A binder for this site on the Bro-N domain-containing protein had to cover a surface of helices, strands and a loop where nonpolar side chains lie among charged ones. The chemical problem was to shield the former from water without leaving the latter short of partners.

Target sequence: MNDQHHSFEQIKQTDENGIEYWSARELAPVLEYRDWRNFLKVIDKSIQACSSSGQHVNDHFVEATKMVTLGSGAERELADIKLSRYACYLVVQNGDPSKPVIAAGQTYFAIQTRRQELADDTSLQNLN

Starting minibinder, 71 residues: GISEKILSAVRISVTVFKIAVRESDGDTKDNEEAKGSLLKYISQQRELLVALGDEEAIRQIDALAADVRSQ

Modelled complex:
């Protein structure tokens, strides 16, 4: 397994209905974005691409918050976005293609989508 | 419906823009470019709502555009 694919899998979460999602705050450093605001620009382009494709954007980009602990020990809410697999695919499509992690992301998110299509047909499980 | 899907997309785009502005440390050039791009996107979505004839959705997207302009 590609080590970068393992990183994408480790930060994958599931909601109460078993639907997978990724936190934008956790995905940004995995994709080697140091500046959150630069990552938000990529998210914005991805929202526009999602809308233009006729997809239901609110199924793919959902406003959220993330609790973090400051150096003082105090907790703070940070703005976050929950991303579907398709949203993550769009995010990597709008990333810097010269970065190996972006190419790995394109493959990971496309492969997982195909495996879910096959699981629907053949009842395959590819979680864990 | 379709109007709700359009509005939901615009709302999340506005949310992302506001997050970027709130967490900006004085980079007003990037914020103005993002504002312009967002208003253009909203205008395109408004055209879809006009084609649908959904006057309430048009009122809501116009309120979202005004919110963006005030940032």
């Amino acid at each position: 397994m590609n080590d970068q694919h393992h990183s994408f899998e480790q930060i994958k979460q599931t909601d109460e209905n078993g639907i997978e999602y990724w936190s934008a705050r956790e995905l940004a450093p995995v994709l080697e974005y140091r500046d959150w605001r630069n990552f938000l620009k990529v998210i914005d382009k991805s929202i526009q691409a999602c809308s233009s494709s006729g997809q239901h954007v609110n199924d793919h980009f959902v406003e959220a918050t993330k609790m973090v602990t400051l150096g003082s020990g105090a907790e703070r809410e940070l703005a976050d976005i929950k991303l579907s697999r398709y949203a993550c695919y769009l995010v990597v499509q709008n990333g810097d293609p010269s970065k190996p992690v972006i190419a790995a992301g394109q493959t990971y998110f496309a492969i997982q989508t195909r495996r879910q299509e096959l699981a629907d047909d053949t009842s395959l499980q590819n979680l864990n | 419906g379709i109007s709700e899907k359009i509005l939901s997309a615009v709302r999340i785009s506005v949310t992302v823009f506001k997050i970027a502005v709130r967490e900006s440390d004085g980079d007003t050039k990037d914020n103005e470019e993002a504002k312009g791009s967002l208003l253009k996107y909203i205008s395109q979505q408004r055209e879809l709502l006009v084609a649908l004839g959904d006057e309430e959705a048009i009122r809501q997207i116009d309120a979202l555009a005004a919110d963006v302009r005030s940032q």

All structures and effects on binding came from computation, and none from measurement.

The first design, Ser13Val in binder helix 1, was predicted to weaken binding. It exchanged a hydroxyl for a branched nonpolar group, but neither it nor the start could be placed reliably on the target, so no contact explained the result.

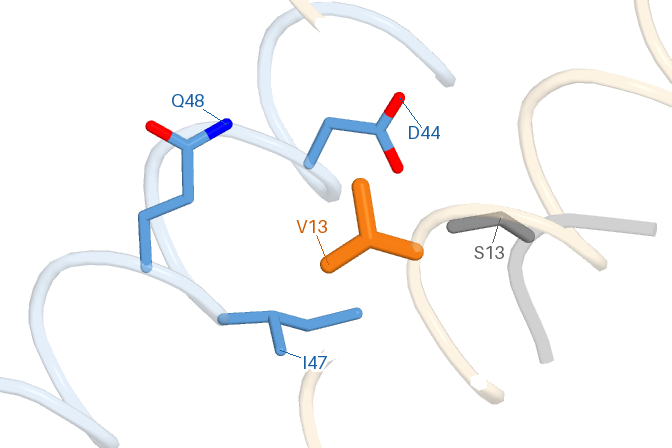
Ser13Val, with the old side chain gray, the new one orange, and target Asp44, Ile47 and Gln48 blue. Dashes in these pictures mark polar contacts in a single prediction; only those that persist from model to model count as bonds in the text.

Ser8Ala, also in helix 1, was expected to give a weaker binder than the start. The binding geometry remained uncertain, as did the role of the lost hydroxyl.

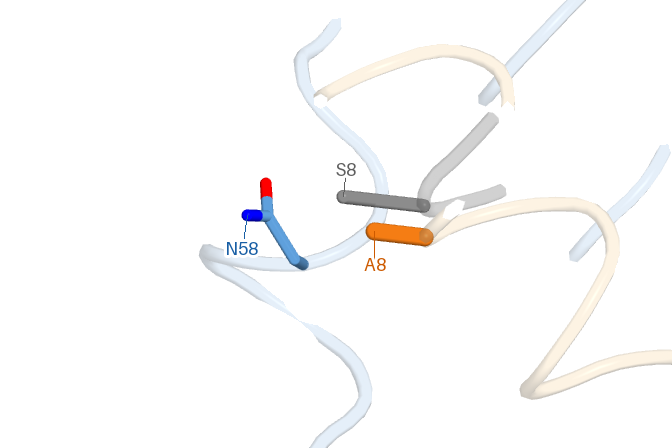
Ser8Ala beside target Asn58.

Lys5Thr was predicted to be harmful. It put a short, branched side chain in place of a long cationic one early in helix 1, again with no dependable model of the interface.

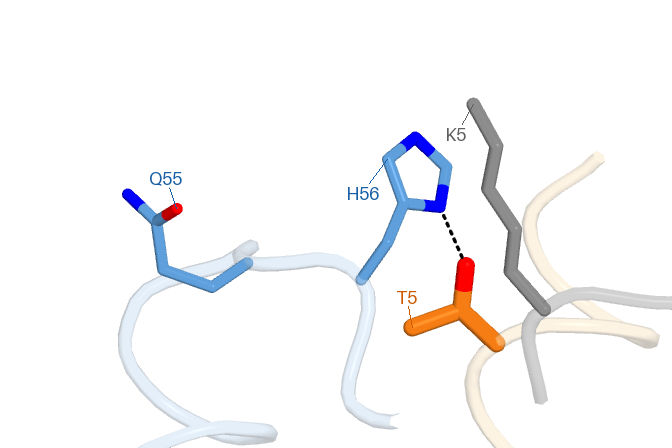
Lys5Thr with target Gln55 and His56.

Gln71His, at the binder's C-terminus, left predicted binding about the same. The complex was still poorly defined, and the start remained the parent sequence.

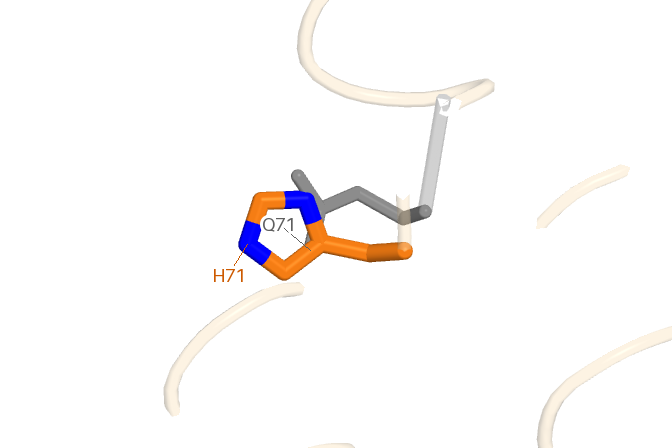
Gln71His, with no target residue near enough to draw.

Ala9Glu was predicted to destabilize the complex. It added bulk and negative charge to helix 1, though without a settled placement neither could be blamed.

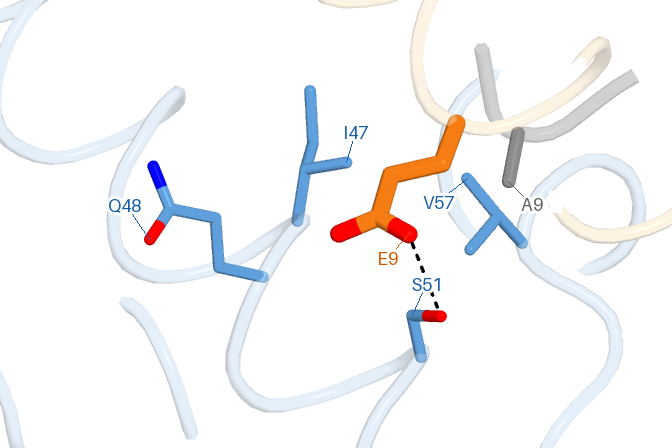
Ala9Glu among target Ile47, Gln48, Ser51 and Val57.

Ile12Met and Ser13Ala together were predicted to strengthen binding greatly, and this design became the parent sequence. Helix 1 now took a well-defined position. Binder Met12 nestled against target Ile47, Val57, Phe61 and Val62, while Ala13 only grazed target Asp44 and Ile47. The longer, flexible methionine may have fitted that nonpolar patch better than isoleucine, but this design alone could not separate the two changes.

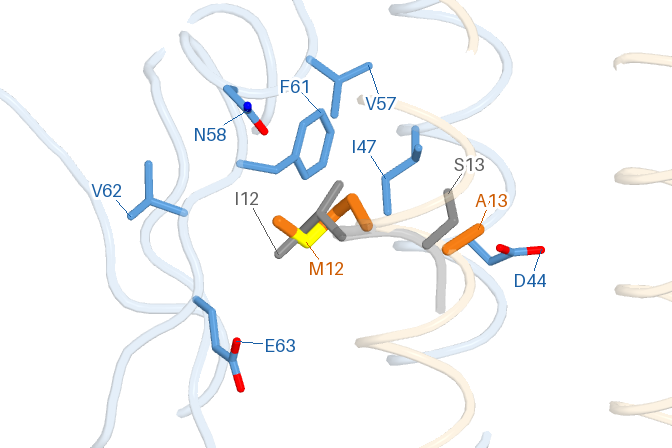
Ile12Met and Ser13Ala with target Asp44, Ile47, Val57, Phe61 and Val62.

Met12Ala, combined with Asp27Pro in the loop after helix 1, was expected to give a far weaker binder. In the parent sequence, Met12 had covered the nonpolar patch and Asp27 had brushed target Arg37; the variant had no reliable placement. Losing the methionine was a plausible cause, although proline also removed a charge and restricted the loop backbone.

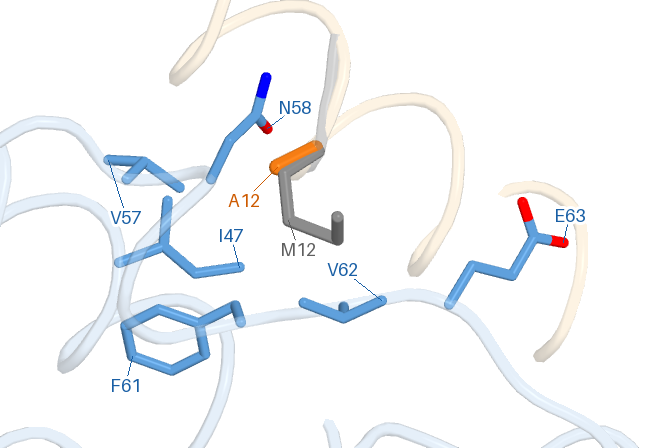
Met12Ala laid onto the parent's pose, with target Ile47, Val57, Phe61 and Val62.

Ala13Ser was predicted to be helpful and was carried forward. Where alanine had made only glancing contact, the restored hydroxyl hydrogen-bonded to target Asp44. That apparently outweighed the loss of binder Met12's contact with target Val62 and of a hydrogen bond from binder Asn31 to target Arg37. The new parent sequence differed from the start only by Ile12Met, which tied the earlier large gain to methionine.

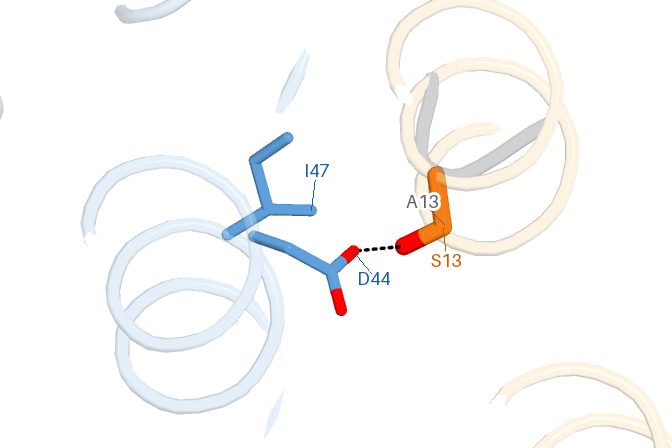
Ala13Ser with target Asp44 and Ile47.

Ser8Ala, repeated in this background, was predicted to stabilize the complex and joined the parent sequence. Serine had hydrogen-bonded to target Asn58, whereas alanine lightly touched target His56, Val57 and Asn58, so the contacts did not explain the gain. Alanine's preference for helices may have helped, but only in a suitable context, since the same change had been unfavorable before Met12 was present.

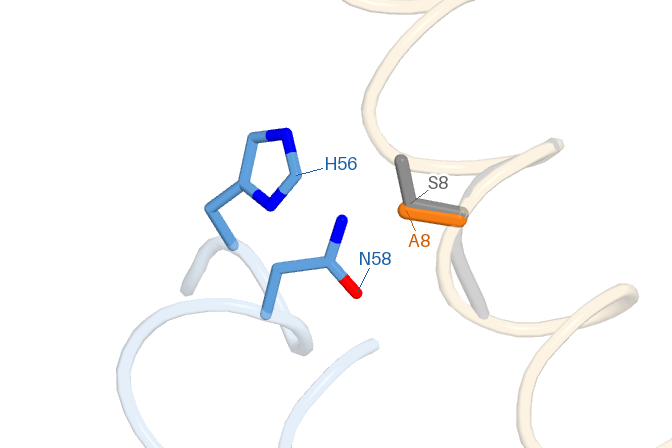
Ser8Ala with target His56 and Asn58.

Lys5Arg with Tyr41Arg was predicted to be harmless but no better, and was not kept. Like lysine, binder Arg5 hydrogen-bonded to the backbone of target Gly54 and lay against His56. In helix 2, Arg41 preserved tyrosine's contact with target Gln48 and added a salt bridge to target Asp44. The cost of taking those charges out of water may have offset their attraction.

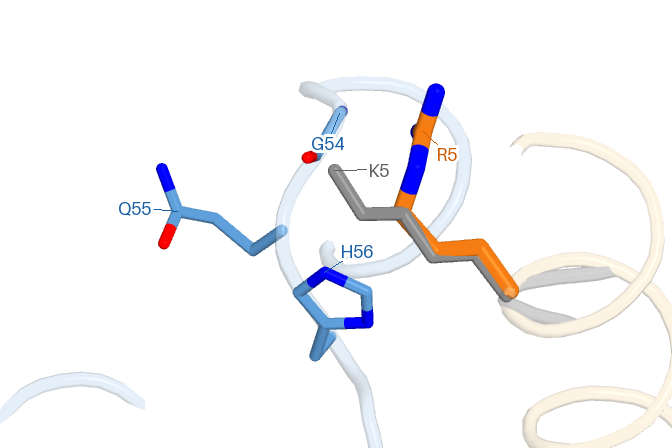
Lys5Arg with target Gly54, Gln55 and His56.

Glu23Asp and Asp25Pro made little difference to predicted binding, so the parent sequence stood. At the end of helix 1, Asp23 retained the salt bridge to target Arg25 and the hydrogen bond to target Trp36, and also pressed against that tryptophan. Binder loop position 25 had no lasting target contact in either form. Elsewhere, binder Ile19 gained contact with target Ile81, while binder Asp30 traded its salt bridges to target Arg37 and Lys41 for simple packing against Arg37. These gains and losses may have cancelled.

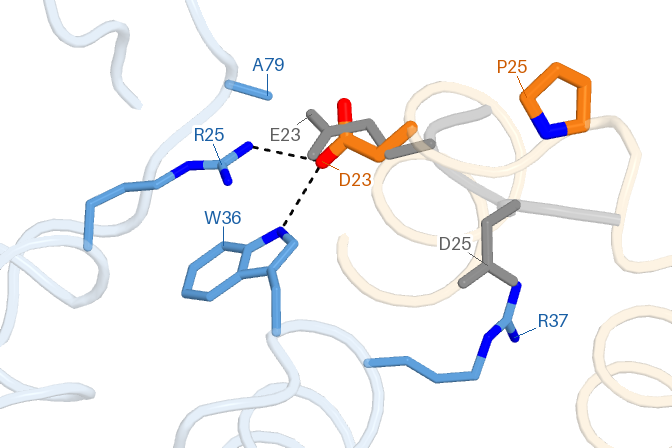
Glu23Asp and Asp25Pro with target Arg25, Trp36, Arg37 and Ala79.

The design carrying Val16Lys and Arg22Lys, both in helix 1, was expected to bind much more weakly. Val16 had rested on target Leu40 and Arg22 had skimmed target Ala79, but the variant no longer docked convincingly. A charge forced against a nonpolar surface seemed the likelier cause, though the milder change at position 22 could not be excluded.

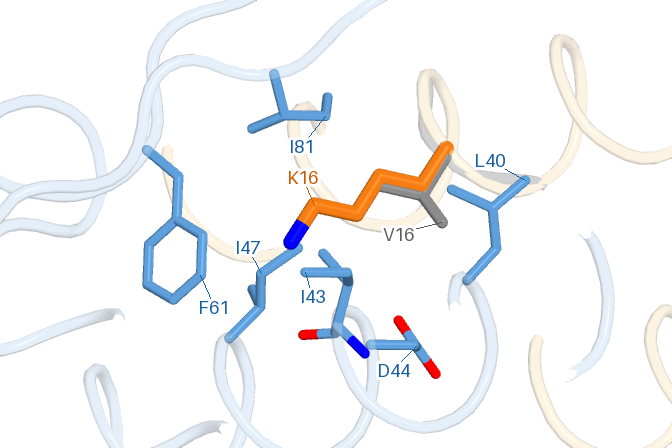
Val16Lys laid onto the parent's pose, with target Leu40, Ile43, Asp44, Ile47, Phe61 and Ile81.

Arg22Leu on its own was predicted to weaken binding. Arginine's marginal contact with target Ala79 disappeared, and leucine found no consistent partner. So small a loss explained little; a nonpolar side chain may also have been poorly suited to the edge of the interface.

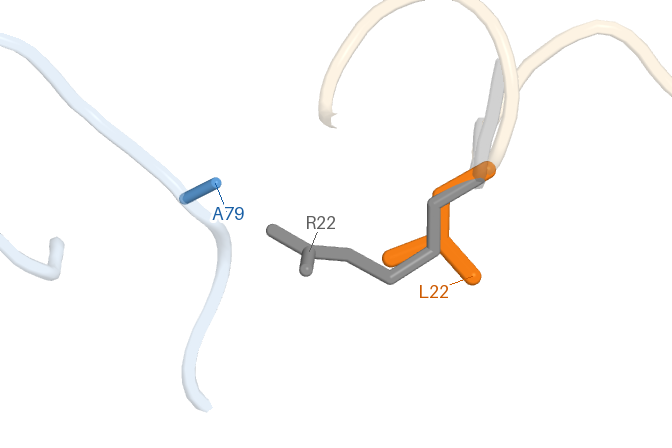
Arg22Leu near target Ala79.

For Glu4Val with Lys5Gln, the prediction was a less stable complex. Binder Val4 lost glutamate's faint contact with target His56. Gln5 still lay against that histidine but lacked the hydrogen bond to the backbone of target Gly54. That bond, which both lysine and arginine had made, may have mattered, but the two changes were not tested apart.

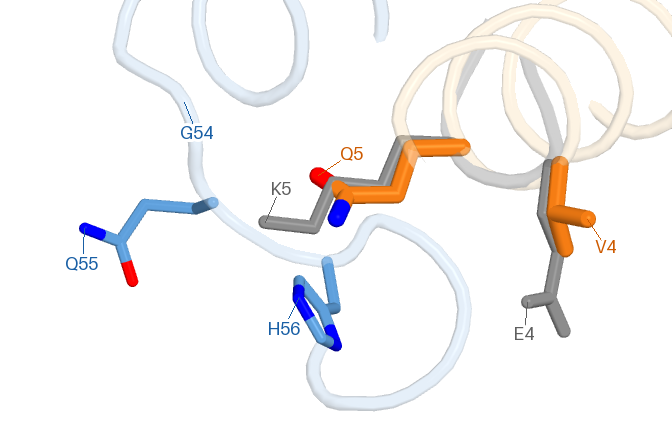
Glu4Val and Lys5Gln with target Gly54, Gln55 and His56.

Glu23Asp, paired this time with Ser37Lys, was predicted to be roughly neutral and was not adopted. Asp23 again kept the polar bonds to target Arg25 and Trp36 and added packing against the latter. Binder position 37, in helix 2, did not steadily engage the target as serine or lysine. Either acidic side chain appeared able to serve at position 23.

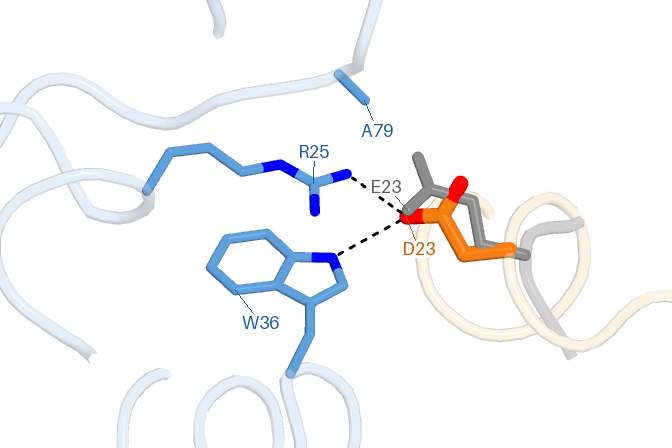
Glu23Asp with target Arg25, Trp36 and Ala79.

Val16Thr was predicted to be harmful. Threonine sat against target Leu40 as valine had, and new contacts appeared from binder Met12 to target Ile81 and from binder Ser24 and Asp30 to target Arg37. The contacts alone therefore did not explain the decline. Threonine has nearly valine's shape with a hydroxyl replacing a methyl, which suggested a penalty for burying a polar group, consistent with the Val16Lys design.

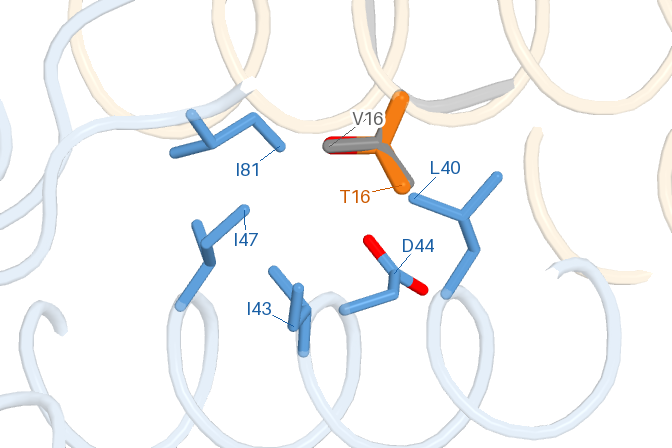
Val16Thr with target Leu40, Ile43, Asp44, Ile47 and Ile81.

The best design overall carried Ser8Ala and Ile12Met, with serine back at position 13. It had a confidently modelled interface and was expected to be a far stronger binder than the start.

Final sequence: GISEKILAAVRMSVTVFKIAVRESDGDTKDNEEAKGSLLKYISQQRELLVALGDEEAIRQIDALAADVRSQ

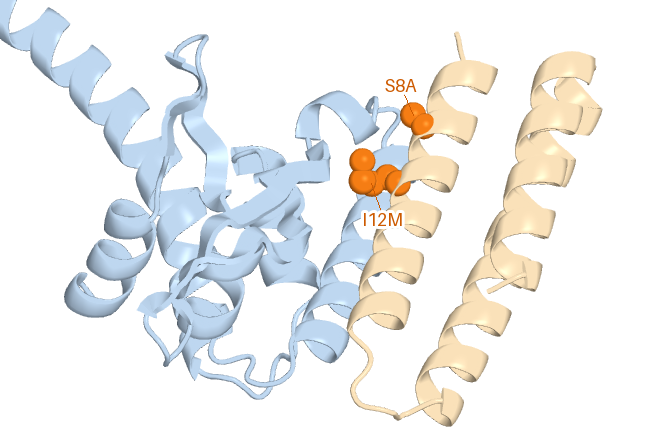
The final complex, with the target pale blue, the binder pale orange, and the side chains changed by Ser8Ala and Ile12Met as orange spheres.

The predictions favored a nonpolar face on binder helix 1, above all methionine at position 12 against target Ile47, Val57 and Phe61. Along the same face, binder Ala9 met target Val57, Val16 met target Leu40, and Ile19 met target Leu40 and Ala79. With Met12 in place, alanine was preferred to serine at position 8, while position 13 favored a small hydrogen-bond donor for target Asp44.

Around that core, the models favored a long basic side chain at binder position 5, reaching target Gly54 and His56, and accepted either acid at position 23 for target Arg25 and Trp36. Binder Asp27 and Asp30 paired with target Arg37, and Asp30 also with target Lys41. Binder Thr15 and Tyr41 rested on target Glu63 and Gln48, respectively.

The predictions argued against polarity at binder position 16, leucine at 22 and, from a paired change, shrinking Met12. Threonine at 5, glutamate at 9 and valine at 13 were also disfavored, though only tested in the poorly placed starting design. Added contacts did not by themselves mean stronger predicted binding.